User: The target is bacterial V-type proton ATPase subunit E.

Target sequence: MADKVSSKILADAEKQVAEITAEFAEVKSRFQAELDAKKKEYAQETARLVEAEKERIRREILSEARLQARRMILEAKHEMIRESLKESRETFTKSKKYKDLLEKIVTESGKDSVILLSSKDKDTLPYPWAKKADEANISGGVIIRKGSKDSNFSIDAAVESLGEALTLELAKILFEEHPVKPAGEKMD

Starting minibinder: SEEEDEAENEALEARLLAEAMRWLRRRFGGSKDPIPIQLVTFIIKVAVARYIERRARANRLRRAQ

Predicted starting complex, target first:
């Protein structure tokens, strides 16, 4: 009789301990699952933000590279035009038209004018006035001096007066995209 | 065909020269100084000729492939 009451008290205590242990295990499991879910959510959000930032950086690098490539192409186009300027000046100074132009300028300047030429033109021009001319530091053309006033018909002054306007306009004319005719029209 | 490309390039050269000469007349139309006009005319002709030559060479390379 007393042993049965004693056994029931112990059994009830063991049942109560088991219930508390099970409740604690459930709370711990639920808390652990919530923590794992939050960790996963943060990891996914962080990975998404990292990929977005990487893509932004890629676009910035590519945009800068494209800008630099366009600058390099534009500089190459301008260099081609500068080389054309140099070639044209050399060809022009050897032409008959250049010599005729210089003779016209000198003839119209009058007899009391002082004529200034490049050393090359002074030596190479077939005119008597060329040998008598004073030397000037110019690449071509002529300077006409009357008293204290100079009239500058040099190629150097002409190039200076043109400035960048010629380079820009030639670049526009030559390197503007020239559309191909529609296929139907080209067949004609 | 090579004949069509040459005709196109000749027409393009004439058009580019005409456009450039119109600009030249606007810029120097009132000027009495002959050297800038004659120098710029020579420069335009050289630049257009070089551009057309490069275009013709590019066409020949594409055709040879």
């Amino acid at each position: 009789m007393a042993d049965k009451v004693s056994s029931k008290i112990l059994a009830d205590a063991e049942k109560q301990v088991a219930e508390i242990t099970a409740e604690f295990a459930e709370v711990k499991s639920r808390f652990q699952a919530e923590l794992d879910a939050k960790k996963k959510e943060y990891a996914q959000e962080t990975a998404r933000l990292v990929e977005a930032e990487k893509e932004r950086i890629r676009r910035e690098i590519l945009s800068e590279a494209r800008l630099q490539a366009r600058r390099m192409i534009l500089e190459a186009k301008h260099e081609m035009i500068r080389e054309s300027l140099k070639e044209s000046r050399e060809t022009f100074t050897k032409s008959k038209k250049y010599k005729d132009l210089l003779e016209k300028i000198v003839t119209e300047s009058g007899k009391d004018s002082v004529i200034l030429l490049s050393s090359k033109d002074k030596d190479t021009l077939p005119y008597p006035w060329a040998k008598k001319a004073d030397e000037a530091n110019i690449s071509g053309g002529v300077i006409i001096r009357k008293g204290s006033k100079d009239s500058n018909f040099s190629i150097d002054a002409a190039v200076e007066s043109l400035g960048e306007a010629l380079t820009l306009e030639l670049a526009k004319i030559l390197f503007e995209e020239h559309p191909v005719k529609p296929a139907g029209e080209k067949m004609d | 065909s090579e004949e069509e490309d040459e005709a196109e390039n000749e027409a393009l050269e004439a058009r580019l020269l005409a456009e450039a000469m119109r600009w030249l007349r606007r810029r120097f139309g009132g000027s009495k100084d002959p050297i800038p006009i004659q120098l710029v005319t020579f420069i335009i002709k050289v630049a257009v000729a070089r551009y057309i030559e490069r275009r013709a060479r590019a066409n020949r390379l594409r055709r040879a492939q």

All structures and outcomes here come from computation, not from laboratory measurement. What does the binder mutation Q38M do?

Expert: Q38M leaves predicted affinity about the same. In the binder's second helix, Gln38 rests against target Leu101, and the more hydrophobic methionine also reaches Phe92 and Lys97. Binder Arg15 gains a hydrogen bond to target His178. These additions bring no clear benefit, so the starting design is kept.

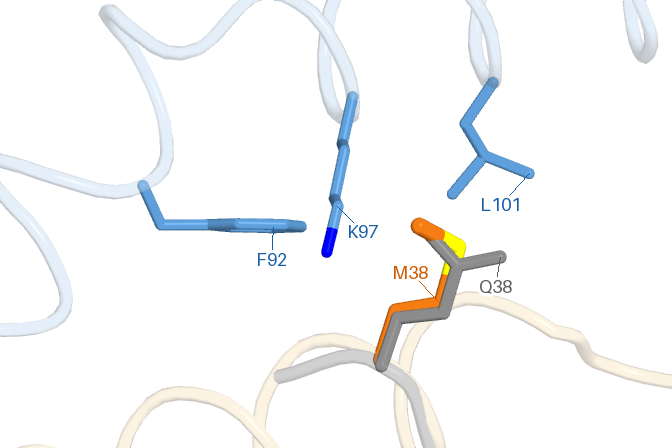
Q38M, with the old side chain in gray, the new one in orange, and target Phe92, Lys97 and Leu101 in blue. These views use one predicted model apiece and draw its polar contacts as dashes; the text counts only contacts that most of the models share.

User: What about R27K, in the first helix?

Expert: R27K is computed to be neutral and is not carried forward. Arg27 only grazes target Ser161, Leu162 and Ala165, and lysine grazes just Ala165, while binder Pro36 picks up target Ala158. Exchanging positive side chains at such a peripheral position probably changes little.

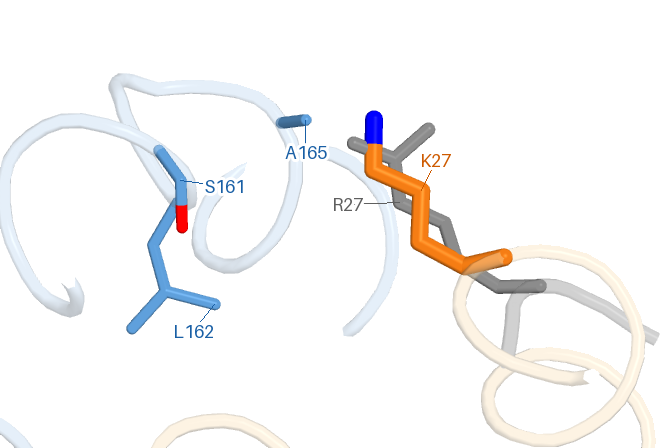
R27K beside target Ser161, Leu162 and Ala165.

User: And E19D, in the same helix?

Expert: This candidate performs on a par with the starting design, which stays. Glu19 lies against target Ile173, whereas aspartate, one carbon shorter, makes no lasting contact. That interaction appears dispensable.

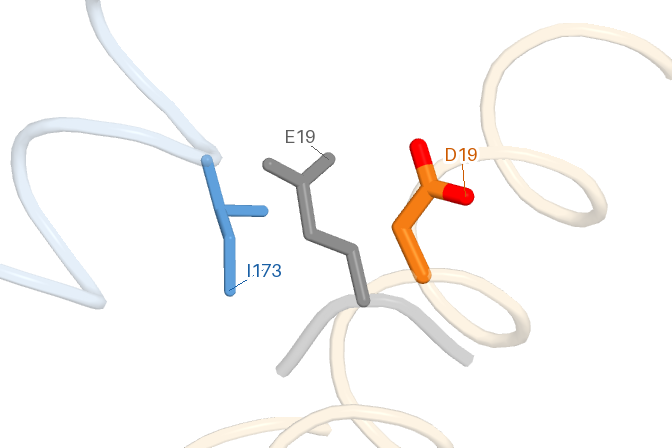
E19D with target Ile173.

User: How does Q38R fare?

Expert: Q38R is predicted to bind about as tightly as the starting design and is set aside. Arginine keeps the contact with target Leu101 but brings its positive charge near target Lys104. Any repulsion seems too small to affect the outcome.

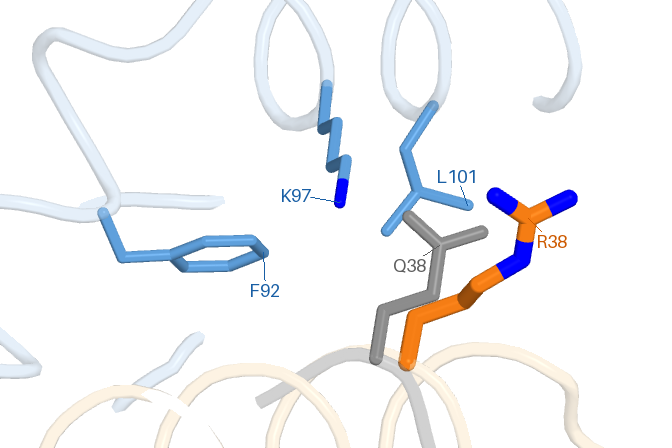
Q38R near target Phe92, Lys97 and Leu101.

User: What happens with V40A, in the second helix?

Expert: V40A is predicted to bind far more tightly and becomes the best design so far. Alanine sits against target Leu162, as valine does. The gains come elsewhere: binder Trp23, Pro34 and Pro36 now meet target Ala165, Ile105 and Ala158, respectively. A plausible inference is that the branched valine crowds this spot, while the small, helix-friendly alanine lets both helices settle against the target.

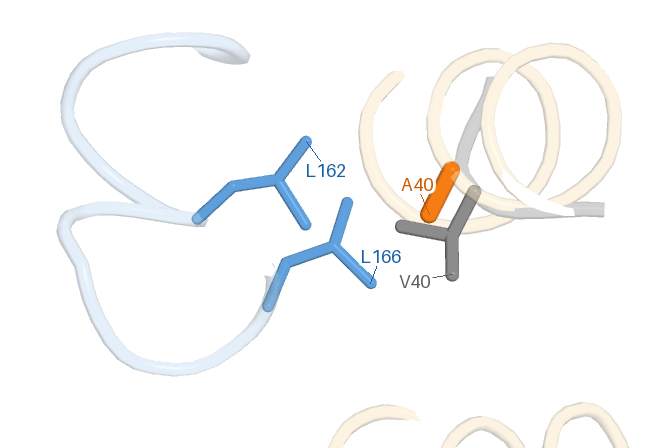
V40A with target Leu162 and Leu166.

User: With Ala40 in place, what does L39Q do next door?

Expert: Predicted affinity is far lower with L39Q, so leucine stays. Leu39 nestles against target Phe92 and Leu162, and glutamine retains only Phe92. The binder also shifts position, and its Phe42 loses target Ser88. A polar amide is probably a poor match for these hydrophobic neighbors, which cannot replace its hydrogen bonds to water.

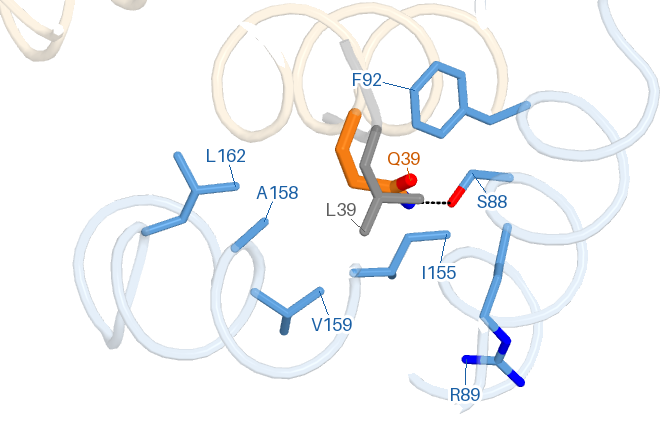
L39Q among target residues including Phe92, Ile155, Val159 and Leu162.

User: How about V46E, further along that helix?

Expert: V46E makes no appreciable difference in silico and is not kept. Val46 contacts target Ser84, whereas glutamate only brushes Ser88. Binder Leu39 meanwhile gains target Arg89. The valine's contact seems to contribute little, since even a charged replacement is tolerated.

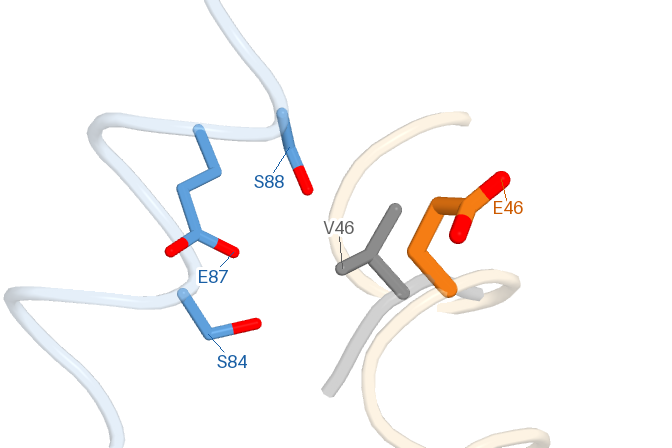
V46E beside target Ser84, Glu87 and Ser88.

User: What does R50G do, one turn later?

Expert: R50G is expected to leave affinity roughly unchanged, so Arg50 remains. Arginine leans on target Glu83 and forms salt bridges with Glu83 and Glu87, all of which glycine gives up. The contacts alone don't explain the result, though exposed salt bridges often add little because water competes for the charges.

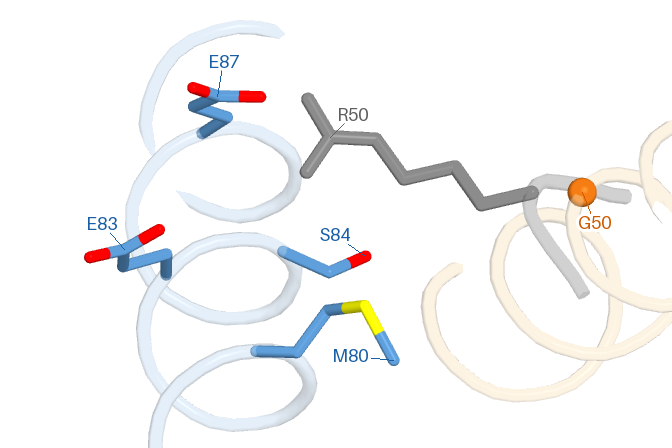
R50G with target Met80, Glu83, Ser84 and Glu87.

User: How does the candidate combining L16F, L39R and F42Y fare?

Expert: It underperforms the best design so far by a wide margin in silico, and all three mutations are dropped. Beforehand, Leu16 in the binder's first helix touches target Ile173. In the second, Leu39 touches target Phe92 and Leu162, and Phe42 covers target Ser88, Thr91 and Phe92. The candidate cannot be placed reliably on the target, so its contacts are unknown. A charge at hydrophobic position 39 is a reasonable suspect given L39Q, but no mutation is isolated here.

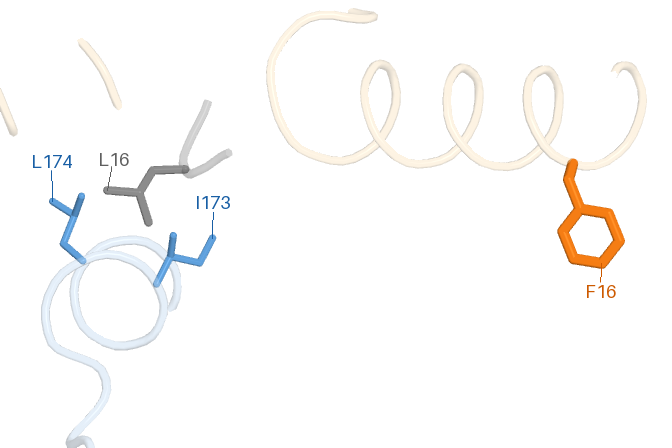
L16F near target Ile173 and Leu174, with the candidate superimposed on the earlier design's pose.

User: What about V46Q?

Expert: Predicted affinity holds about level with V46Q, and valine is retained. Glutamine trades the contact with target Ser84 for glancing ones with Ser88 and Thr91. Together with V46E, this suggests that position 46 accepts longer polar side chains without profiting from them.

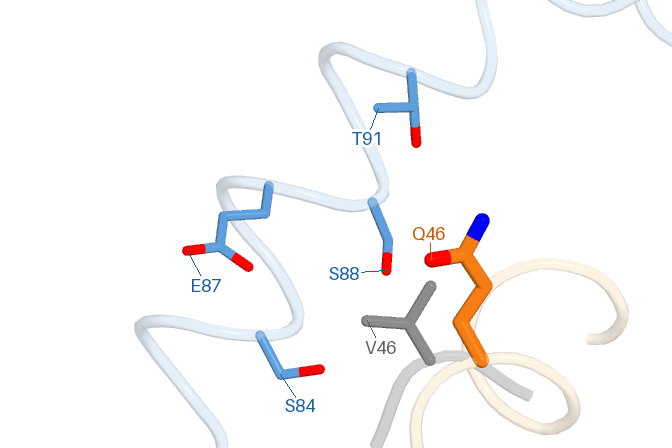
V46Q with target Ser84, Glu87, Ser88 and Thr91.

User: And E19R, K32A and I44M together?

Expert: The combination is computed to be neutral, and none of it is carried forward. Arg19 keeps the contact with target Ile173, and its reversed charge allows salt bridges to Glu169 and Glu176. In the binder's loop, Lys32 has no stable partner, while alanine skims target Phe153. In the second helix, Ile44 touches target Leu166, and methionine extends to Leu170 and Ile173 as well.

Binder Val46 and Ala47 also gain target Glu87 and Leu170, respectively, and binder Arg54 forms a salt bridge with target Glu83. Why this richer interface brings no advantage is unclear from the contacts.

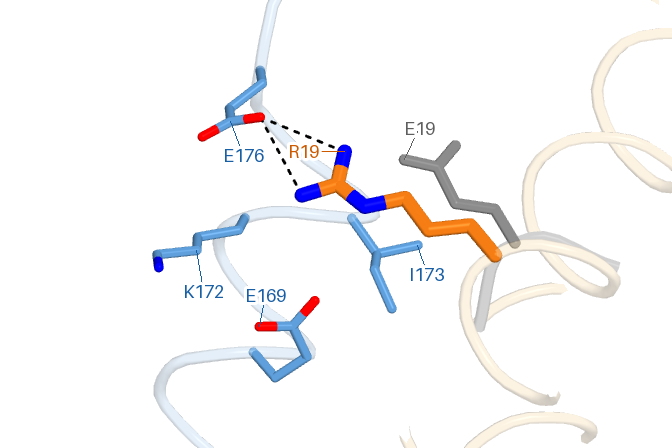
E19R among target Glu169, Lys172, Ile173 and Glu176.

User: What is the effect of I43A, in the second helix?

Expert: I43A is expected to enhance affinity, and it joins V40A in the best design so far. Ile43 presses against target Leu85, Ser88 and Leu166, which alanine scarcely reaches. Around it, binder Leu39 gains target Arg89, Val46 gains target Glu87, and Phe42 exchanges target Ser88 for Ser95. Position 43 lies one turn from Ala40 on the same face, so removing bulk may again help the helix seat itself.

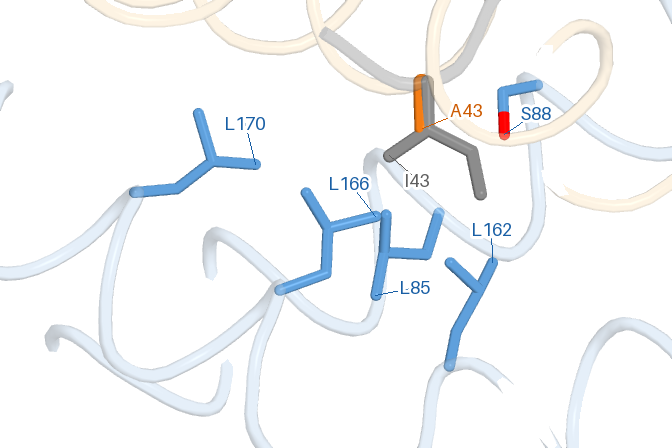
I43A with target Leu85, Ser88, Leu162, Leu166 and Leu170.

User: How does L39Q behave with both alanines present?

Expert: This candidate is predicted to bind far more weakly, and Leu39 is kept. Leucine here contacts target Arg89, Phe92 and Leu162, whereas with glutamine no dependable bound arrangement emerges. A large loss in both backgrounds supports the inference that this site needs a hydrophobic side chain.

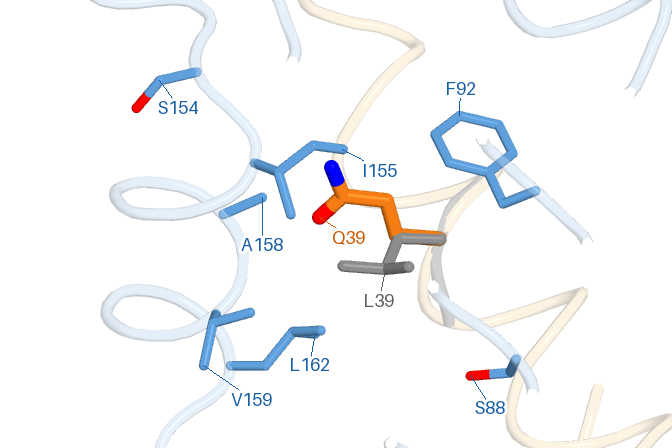
L39Q superimposed on the earlier design's pose, with target residues including Phe92, Ile155, Val159 and Leu162.

User: What about R15Q, P36L and Q38G in one candidate?

Expert: The trio is computed to be favorable, and all three enter the best design so far. In the first helix, Arg15 has no persistent contact, while glutamine lightly touches target Pro179 and Lys181. Early in the second helix, Pro36 meets target Ala158, and leucine adds Leu162. Gln38 lies against target Phe92 and Leu101, which glycine hardly reaches.

Nearby contacts rearrange too. Binder Phe28 gains target Ala165, and binder Ile35 exchanges target Leu101 and Ala158 for Tyr98 and Ile155. Binder Pro34 also leaves Leu101. Leu36 may extend the hydrophobic surface while Gly38 makes room, but the credit belongs to the set.

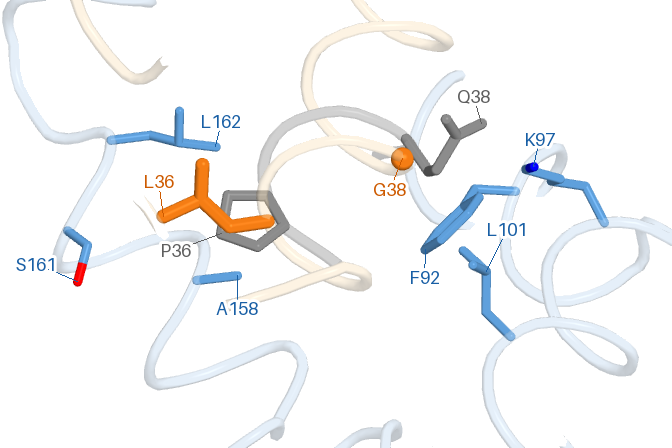
P36L and Q38G with target Phe92, Lys97, Leu101, Ala158, Ser161 and Leu162.

User: What does R54A do, late in the second helix?

Expert: R54A roughly matches the best design so far in silico, so Arg54 stays. Arginine donates a hydrogen bond to the backbone of target Leu174, and alanine has no consistent contact. Like the salt bridges at position 50, this polar link appears optional.

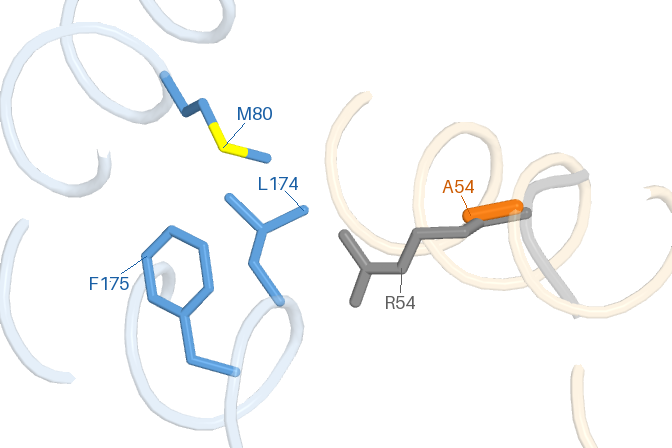
R54A near target Met80, Leu174 and Phe175.

User: And F42D?

Expert: F42D is expected to reduce affinity and is not adopted. The Phe42 ring spreads over target Thr91, Phe92, Ser95 and Lys97. Aspartate keeps Phe92 and forms a salt bridge with Lys97, which apparently does not make up for the broad aromatic surface. Elsewhere, binder Leu16 and Glu19 gain target Ile173 and binder Ile44 gains Leu166, while binder Glu8, Phe28 and Ile35 lose target Val180, Ala165 and Phe92, respectively.

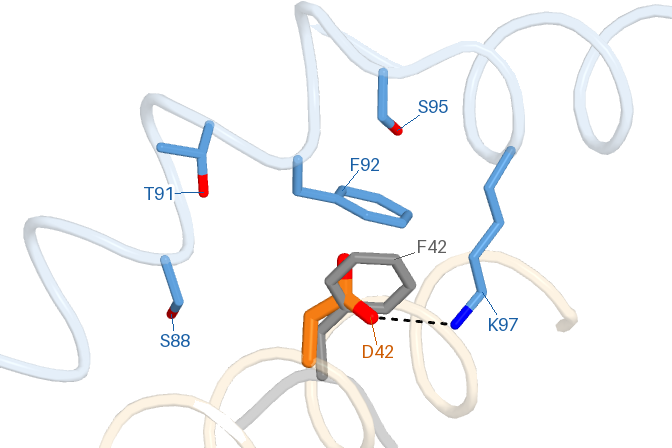
F42D with target Ser88, Thr91, Phe92, Ser95 and Lys97.

User: Which design ranks highest overall?

Expert: The one carrying R15Q, P36L, Q38G, V40A and I43A. It is predicted to bind far more tightly than the starting design, with a confidently modelled interface.

Final sequence: SEEEDEAENEALEAQLLAEAMRWLRRRFGGSKDPILIGLATFAIKVAVARYIERRARANRLRRAQ

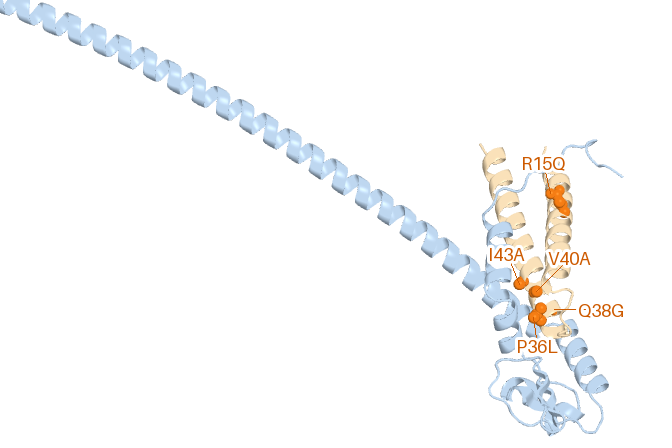
The whole final complex, with the target in pale blue, the binder in pale orange, and side chains that differ from the start as orange spheres.

User: What does this target want from a binder?

Expert: The predictions favor a hydrophobic face on the second helix that mixes large and small side chains. The best-supported anchors are a leucine at 39, against target Arg89 and Phe92, and a phenylalanine at 42, over target Thr91, Phe92, Ser95 and Lys97. Alanine is preferred to the branched residues tried at 40 and 43, facing target Leu162, Leu166 and Leu170.

Binder Trp23, Phe28, Pro34, Ile35 and Leu36 extend this surface across target residues including Ile105, Phe153, Leu162 and Ala165, while binder Ala47 and Val48 meet target Ile173. None of these is tested individually. Positions 19, 27, 38, 46, 50 and 54 tolerate the substitutions tried, and salt bridges at the periphery seem to matter little.

For higher predicted affinity, avoid polar side chains at 39, a small acidic one at 42, and branched bulk at 40 and 43.